Q: An arginine on one of the target's helices lies where the nanobody's framework and binding loops converge. The target is an HK97 gp10 family phage protein from Actinomycetota.

Its sequence is: MPTYELNEDAVTQARKLIEDGAVDDTTEWSDAAPSADDGNREIEQRGWPGYASWHLAVDPDAGEETKKRYRFPYGDFRKVNRAALIHGKQRAAQNDHGQIEEAFDELLQRLDAKRS

The starting nanobody is: QVQLVESGGGMVQPGGSLRLSCAASGFTFSDNFFSWVRRAPGKGPEWVSTIMPVSGLTSYADSVKGRFTISRDNAKNTLYLQMNSLKPEDTALYYCATDVVIDKVLHLHWGQGTQVTVSS

This is the structural model for those sequences.
Amino acid sequence: MPTYELNEDAVTQARKLIEDGAVDDTTEWSDAAPSADDGNREIEQRGWPGYASWHLAVDPDAGEETKKRYRFPYGDFRKVNRAALIHGKQRAAQNDHGQIEEAFDELLQRLDAKRS
Amino acid sequence: QVQLVESGGGMVQPGGSLRLSCAASGFTFSDNFFSWVRRAPGKGPEWVSTIMPVSGLTSYADSVKGRFTISRDNAKNTLYLQMNSLKPEDTALYYCATDVVIDKVLHLHWGQGTQVTVSS
Repeated sequence: MPTYELNEDAVTQARKLIEDGAVDDTTEWSDAAPSADDGNREIEQRGWPGYASWHLAVDPDAGEETKKRYRFPYGDFRKVNRAALIHGKQRAAQNDHGQIEEAFDELLQRLDAKRS
Repeated sequence: QVQLVESGGGMVQPGGSLRLSCAASGFTFSDNFFSWVRRAPGKGPEWVSTIMPVSGLTSYADSVKGRFTISRDNAKNTLYLQMNSLKPEDTALYYCATDVVIDKVLHLHWGQGTQVTVSS
């Protein structure tokens, strides 16, 4: 099992997006997930740190300027996606990534609290 | 009422140095990543550098690696770009940028920019 590190900068960003209401809680992840071209545009506009900020995990064995380094997406570069949080939590749990699973769970709980 | 105000631009000979500043207000500075982006005459925006809020990690476009240094002072709500070994192709309007949520969507917010002109 690859060992992933939690991306604290991404968690901080996701919390702010949820607090500010930048949330998509209706679109399925298969429809909302960004394309490869969307990722390339993000890198062109914000650099690799911008791309990285949309992923809750880092594979430290991958090169810094590769997409494979940045794992567990939570949105589409514009909004946090609720289905992405559910999917990411399930994937993290299934692959024994406890710290990442806890981060997804926290974000999902924050998002669902604002829906009430 | 997010404000980003760039300063420190000017005219300089090739090989010279400048230090740009970006004063920020209207949001929590320490929670935000910041970028420098530049727009050369007749061209679209080009990402230059980013500094992350939690890790403090920095990243640079290949065209400026080894010559430019991004830094931040959270106590002063100020972002910096130290530019050394300046070249004519560095001539551009330099903006600092950060993400803000407007109408429930994340947008990149920019200041008015500060002009850097490198000419012999």

How do they meet?

A: Every structure and every effect on binding here comes from computational prediction, with nothing measured. Numbering runs sequentially along each chain, not by an antibody scheme, making that arginine R46. Binder D99 forms a salt bridge with it, F33 and L108 lie against it, and W47 and T50 hydrogen-bond to its backbone. Elsewhere, CDR2 meets target D9 and P49, while CDR3 reaches target L17, W54 and R78.

Q: What happens with S59I and V101Y together?

A: The predicted loss is large. In the starting binder, S59 in CDR2 rests on target P49, and V101 in CDR3 on target D20 and A22. The mutant cannot be placed reliably on the target. Bulkier side chains may not fit, but neither replacement can be singled out. The start remains the parent sequence.

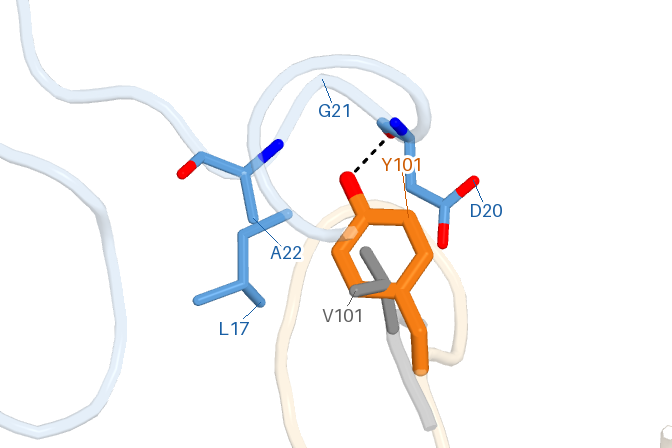
V101Y beside target L17, D20, G21 and A22, with the old side chain gray, the new one orange and target residues blue. These views use one predicted model apiece and draw its polar contacts as dashes; some don't hold up in repeat predictions, and the text doesn't count them.

Q: And D31H with L106Q?

A: The pair is predicted to be tolerated, without displacing the parent sequence. Binder D31 contacts target K16, whereas H31 only grazes T12 and K16. Q106 gives up the leucine's contact with target W54 but keeps L17 and the backbone-to-backbone hydrogen bond with R78, which may be enough. Binder T50 also loses its bond to target R46.

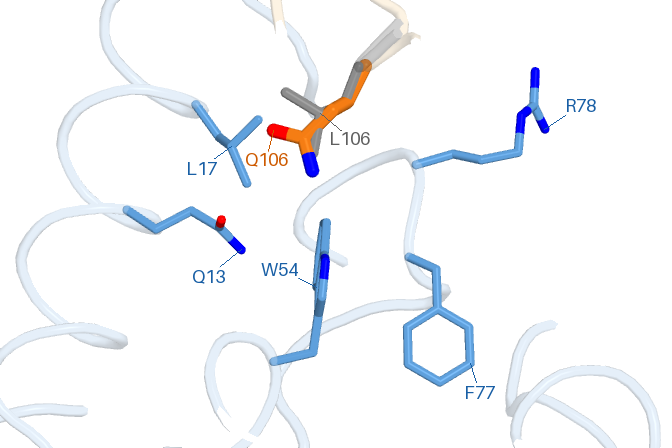
L106Q among target Q13, L17, W54, F77 and R78.

Q: What does V100I do?

A: Predicted binding is essentially unchanged, and the valine stays. Neither side chain makes a lasting target contact from this CDR3 position, so the extra carbon probably has nothing to engage.

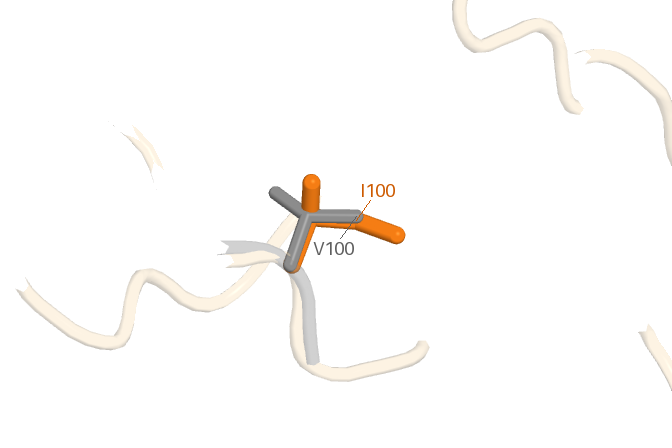
V100I, with no target residue near enough to draw.

Q: How about V105I with L108Q?

A: This mutant brings a predicted gain and becomes the parent sequence. In CDR3, V105 touches target R78, and the longer isoleucine reaches K79 too, plausibly using the hydrocarbon stems of these basic residues. Q108 lies against target R46 as the leucine does. Either replacement, or both, could be responsible.

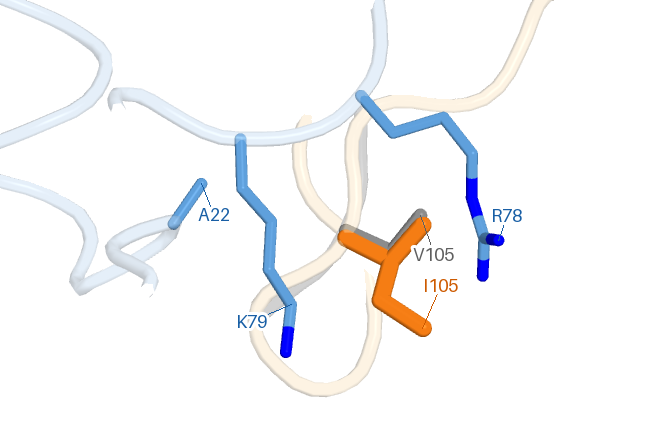
V105I near target A22, R78 and K79.

Q: On that background, what about F33D?

A: It is predicted to destabilize the complex and is dropped. The CDR1 phenylalanine leans against target R46, while aspartate merely brushes target Q13. An acid might seem a natural partner for arginine, but no salt bridge appears, so packing seems to be given up for nothing.

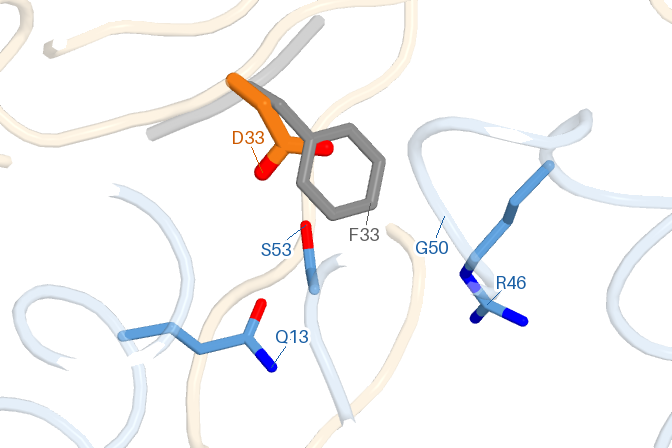
F33D with target Q13, R46, G50 and S53.

Q: What if D99K reverses a charge in CDR3?

A: Predicted binding is weaker, so D99 stays. The aspartate pairs with target R46 despite sitting near the like-charged target E42. Lysine pairs with E42 instead and leaves R46, apparently a poor exchange. Binder W47 gains contact with target P49, but a hydrogen bond that the parent sequence makes from N32 to target K16 disappears.

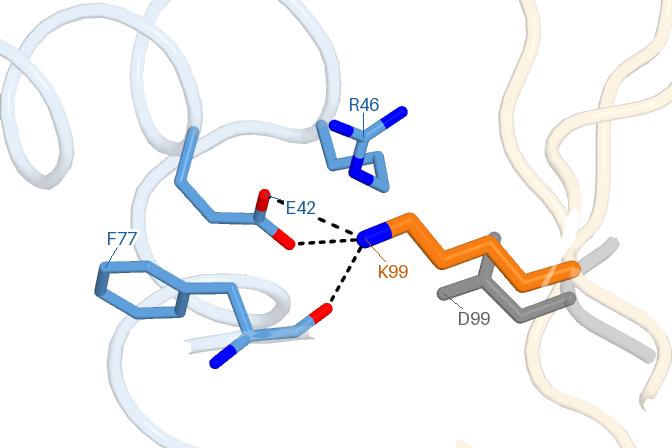
D99K with target E42, R46 and F77.

Q: How does K104L with L106E fare?

A: It is predicted to be severely damaging and is discarded. L104 touches target G21 just as the lysine does. E106 still meets target L17 and R78 but loses W54 and the backbone bond to R78, and binder W47 loses target Q45. Since glutamine is tolerated at 106, the new charge or the missing bond may be the trouble, though K104L could contribute.

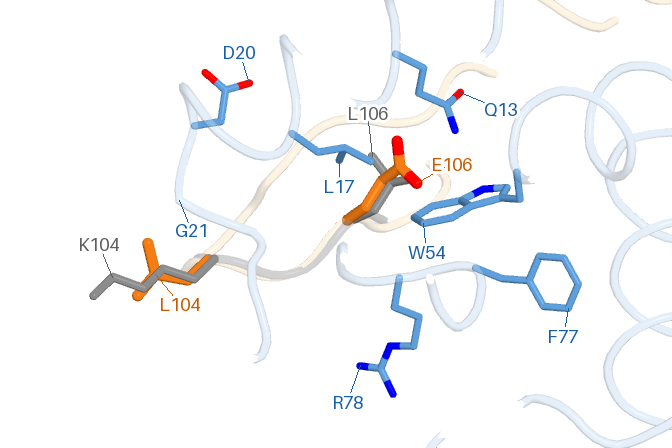
L106E and K104L with target L17, G21, W54, R78 and their neighbours.

Q: What comes of D99Y?

A: A large predicted loss, leaving the parent sequence as it is. Tyrosine still lies against target R46 but cannot form the salt bridge. This lone replacement suggests that touching the arginine is no substitute for pairing with its charge.

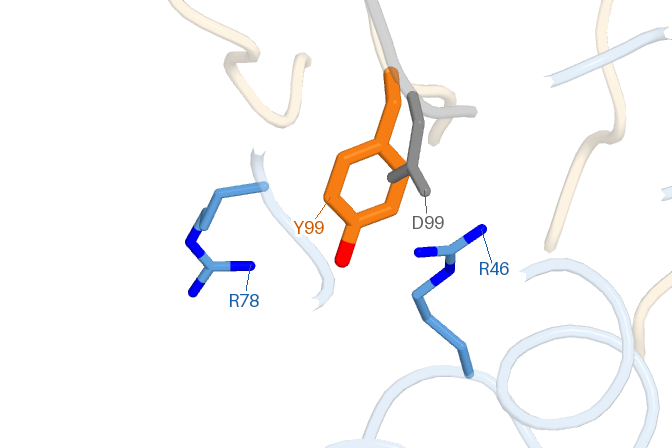
D99Y with target R46 and R78.

Q: And I105E?

A: The predicted effect is neutral, and isoleucine is retained. Glutamate preserves the contacts with target R78 and K79 and adds a salt bridge to R78. The cost of drawing charged groups out of water may cancel that attraction.

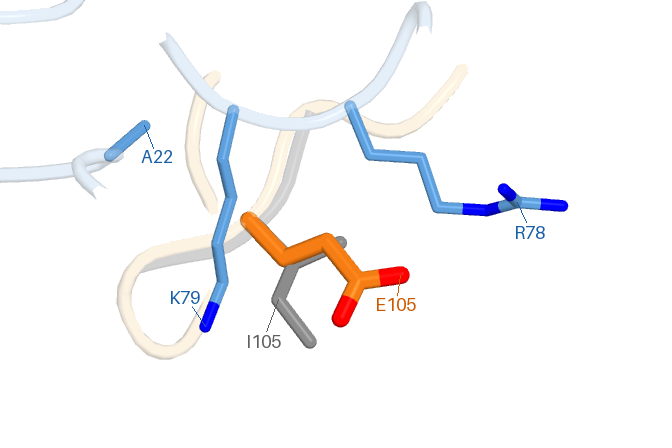
I105E beside target A22, R78 and K79.

Q: What about D99L combined with Q108L?

A: Predicted binding is much weaker, and neither is kept. Both leucines only skim target R46, and the salt bridge is gone. Binder T50 also loses its bond to that arginine, and binder W47 its contact with target Q45. Q108L restores the starting residue, so D99L is the likelier cause, although this mutant does not isolate it.

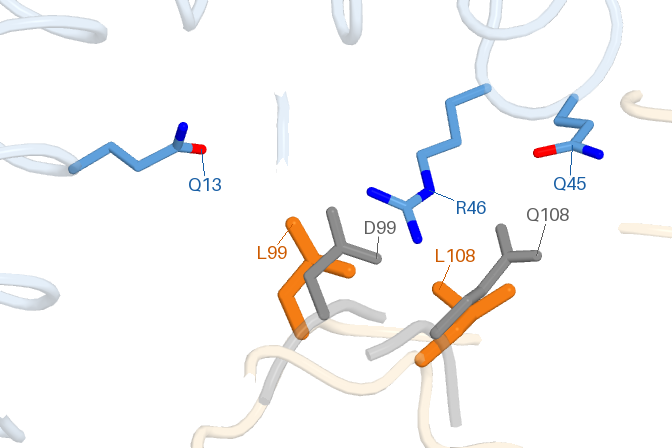
D99L and Q108L with target Q13, Q45 and R46.

Q: And D99W with Q108A, at the same positions?

A: These are predicted to destabilize the complex greatly, so both are dropped. Tryptophan contacts target R46 without the aspartate's charge pairing, and alanine, unlike glutamine, makes no stable contact, presumably being too short. Binder N32 and V54 also lose their links to target K16 and E8, respectively.

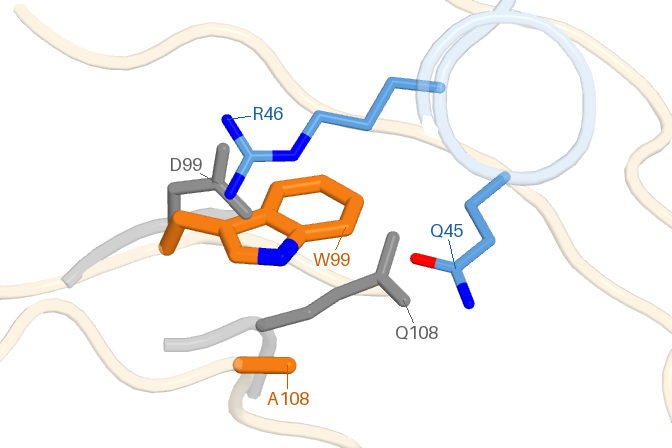
D99W and Q108A with target Q45 and R46.

Q: What happens when V54Y accompanies D99Y?

A: The predicted loss is again large, and the parent sequence stands. In CDR2, Y54 keeps the valine's contacts with target E8 and D9, including the hydrogen bond from its own backbone to D9, but loses T12. Y99 again lacks the salt bridge to target R46. Because D99Y alone does so poorly, little can be concluded about V54Y.

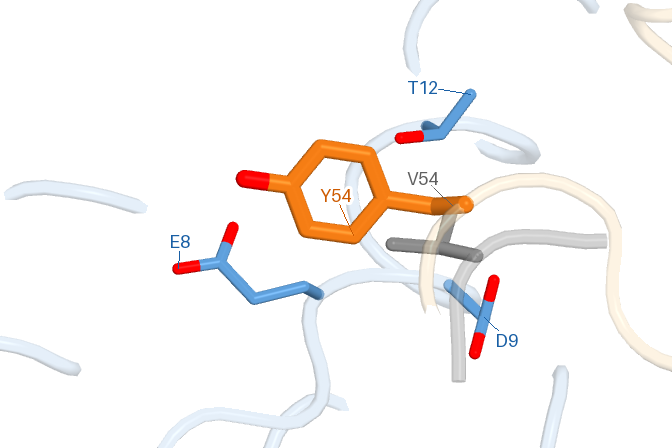
V54Y beside target E8, D9 and T12.

Q: How do F33L and K104G behave together?

A: They are predicted to be tolerated, but are not carried forward. L33 leaves target R46 and lightly touches Q13 and S53. G104 trades the lysine's contact with target G21 for faint ones around G21 to V23, R78 and K79. Target K16 loses its bond to binder N32 but gains contact with binder D31. The contacts do not explain why this costs so little.

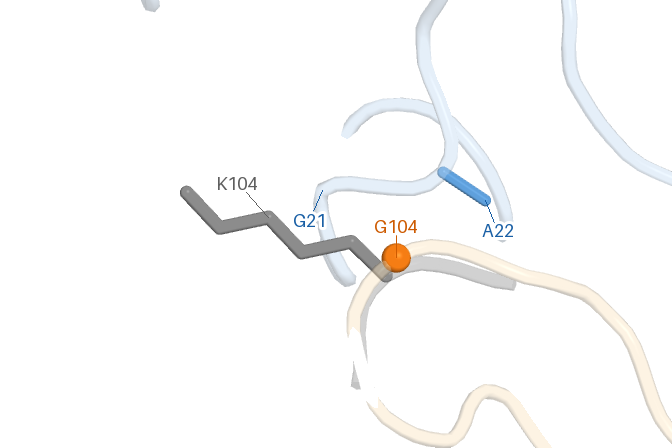
K104G near target G21 and A22.

Q: What of V101Q with K104Q?

A: This mutant is predicted to be very damaging and is set aside. Q101 keeps the valine's contacts with target D20 and A22 and even adds a hydrogen bond to the D20 backbone, while Q104 has a looser hold on target G21 than lysine. That hardly accounts for the size of the effect, though a polar amide may be costly to bury where valine sits.

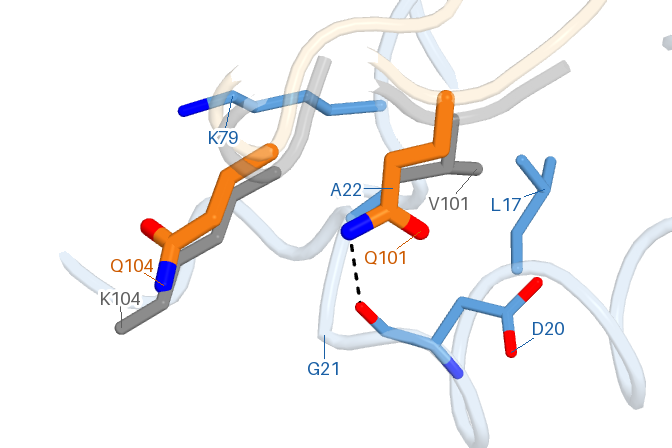
V101Q and K104Q with target L17, D20, G21, A22 and K79.

Q: What does H107G do?

A: It is predicted to be advantageous, and joins V105I and L108Q in the parent sequence. Histidine and glycine both make only glancing contact with target R46, so the contacts offer no explanation. Glycine might let CDR3 settle into a more comfortable shape.

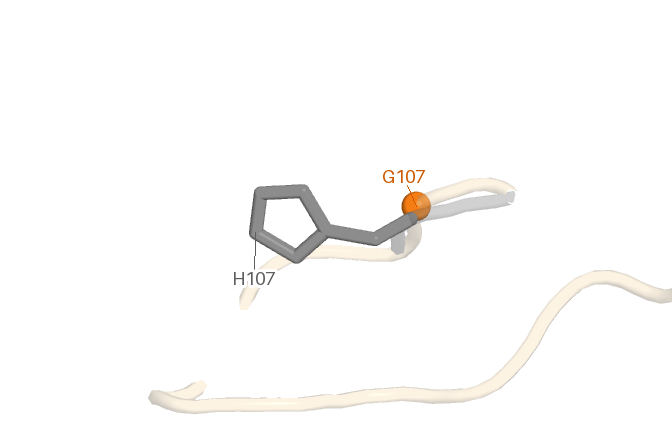
H107G, with no target residue within drawing distance.

Q: How does F33D fare with G107 in place?

A: Predicted binding is far weaker, and F33 stays. The ring now rests against both target R46 and G50, whereas aspartate scarcely reaches Q13. Binder T50 loses its bond to the R46 backbone, and binder D99 is no longer close to target E42, hinting at a wider shift around the arginine.

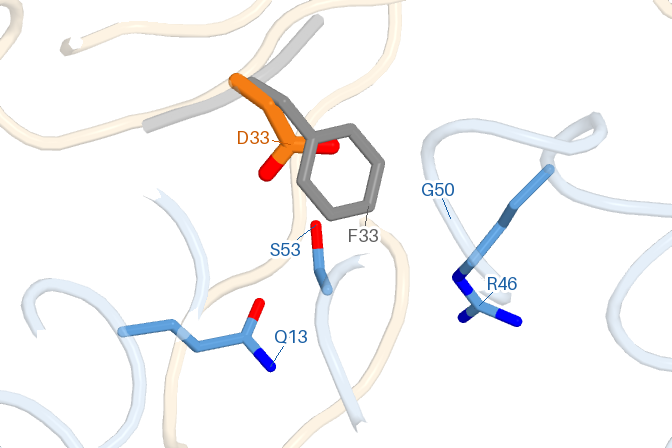
F33D among target Q13, R46, G50 and S53.

Q: And F33Y?

A: That gives a predicted loss and is not adopted. Tyrosine only grazes target R46 and G50, along with Q13 and S53. Binder T50 again loses its hydrogen bond, and target P49 swaps binder M52 for W47. The added hydroxyl may keep the ring from seating as phenylalanine does.

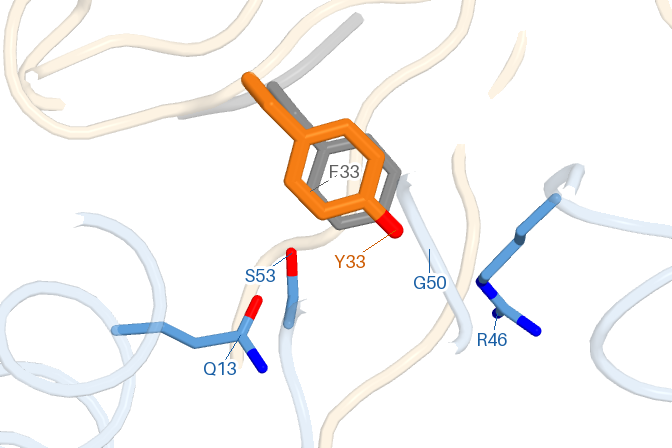
F33Y with target Q13, R46, G50 and S53.

Q: What about D31L with F33I?

A: The pair is predicted to destabilize the complex, so the parent sequence is kept. Binder D31 contacts target T12 in this background, while L31 just brushes K16. I33 loses target R46 and G50, making only faint contact with Q13 and S53. Lost ring packing may matter, but leucine is tolerated here alongside K104G, so side-chain shape or D31L could also be involved.

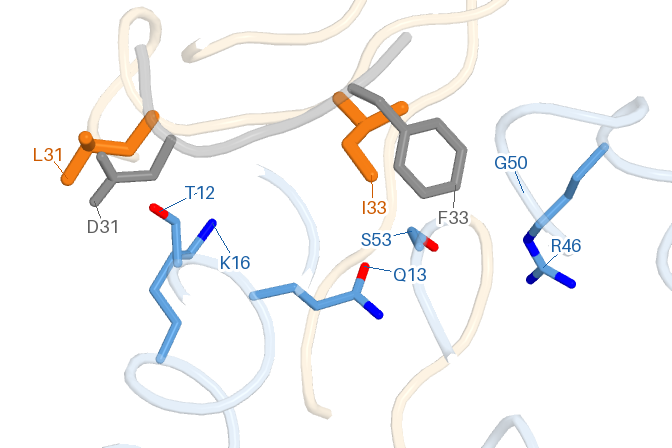
F33I and D31L with target T12, Q13, K16, R46, G50 and S53.

Q: Which design comes out best overall?

A: The one carrying V105I, L108Q and H107G, all in CDR3. Its predicted binding is much stronger than the starting nanobody's, and its interface is modelled with confidence.

Its sequence is: QVQLVESGGGMVQPGGSLRLSCAASGFTFSDNFFSWVRRAPGKGPEWVSTIMPVSGLTSYADSVKGRFTISRDNAKNTLYLQMNSLKPEDTALYYCATDVVIDKILGQHWGQGTQVTVSS

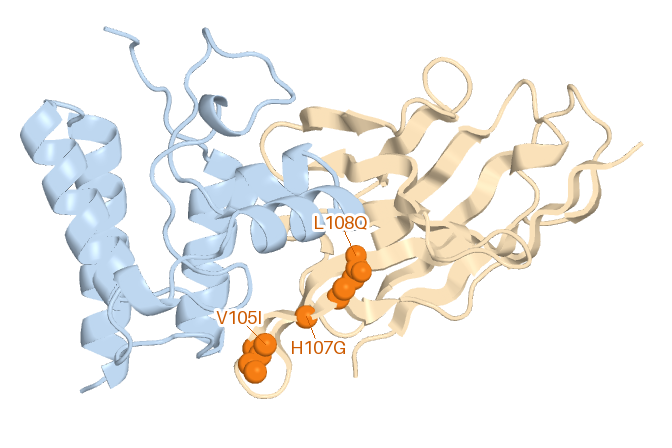
The whole final complex, with the target pale blue, the binder pale orange and side chains that differ from the start as orange spheres.

Q: So what does this target want from a binder?

A: The predictions favor a binder built around target R46, with aspartate at 99 to pair with its charge, phenylalanine at 33 beside it, and W47 and T50 bonding to its backbone. On one flank, binder V54 and S55 hydrogen-bond to target D9, though those bonds are never tested directly. On the other, the favored CDR3 has a compact valine at 101 against target D20 and A22, and an uncharged residue at 106 that keeps the backbone bond to target R78. Isoleucine or glutamate at 105 reaches target R78 and K79, with glycine at 107 and glutamine at 108 completing the loop.

Above all, the predictions argue against replacing D99, whether with a basic, aliphatic or aromatic residue. They also disfavor aspartate or tyrosine at 33 and, less certainly because the evidence comes from paired replacements, larger residues at 101 or an acid at 106. An added salt bridge or hydrogen bond is not by itself a reason to expect stronger binding.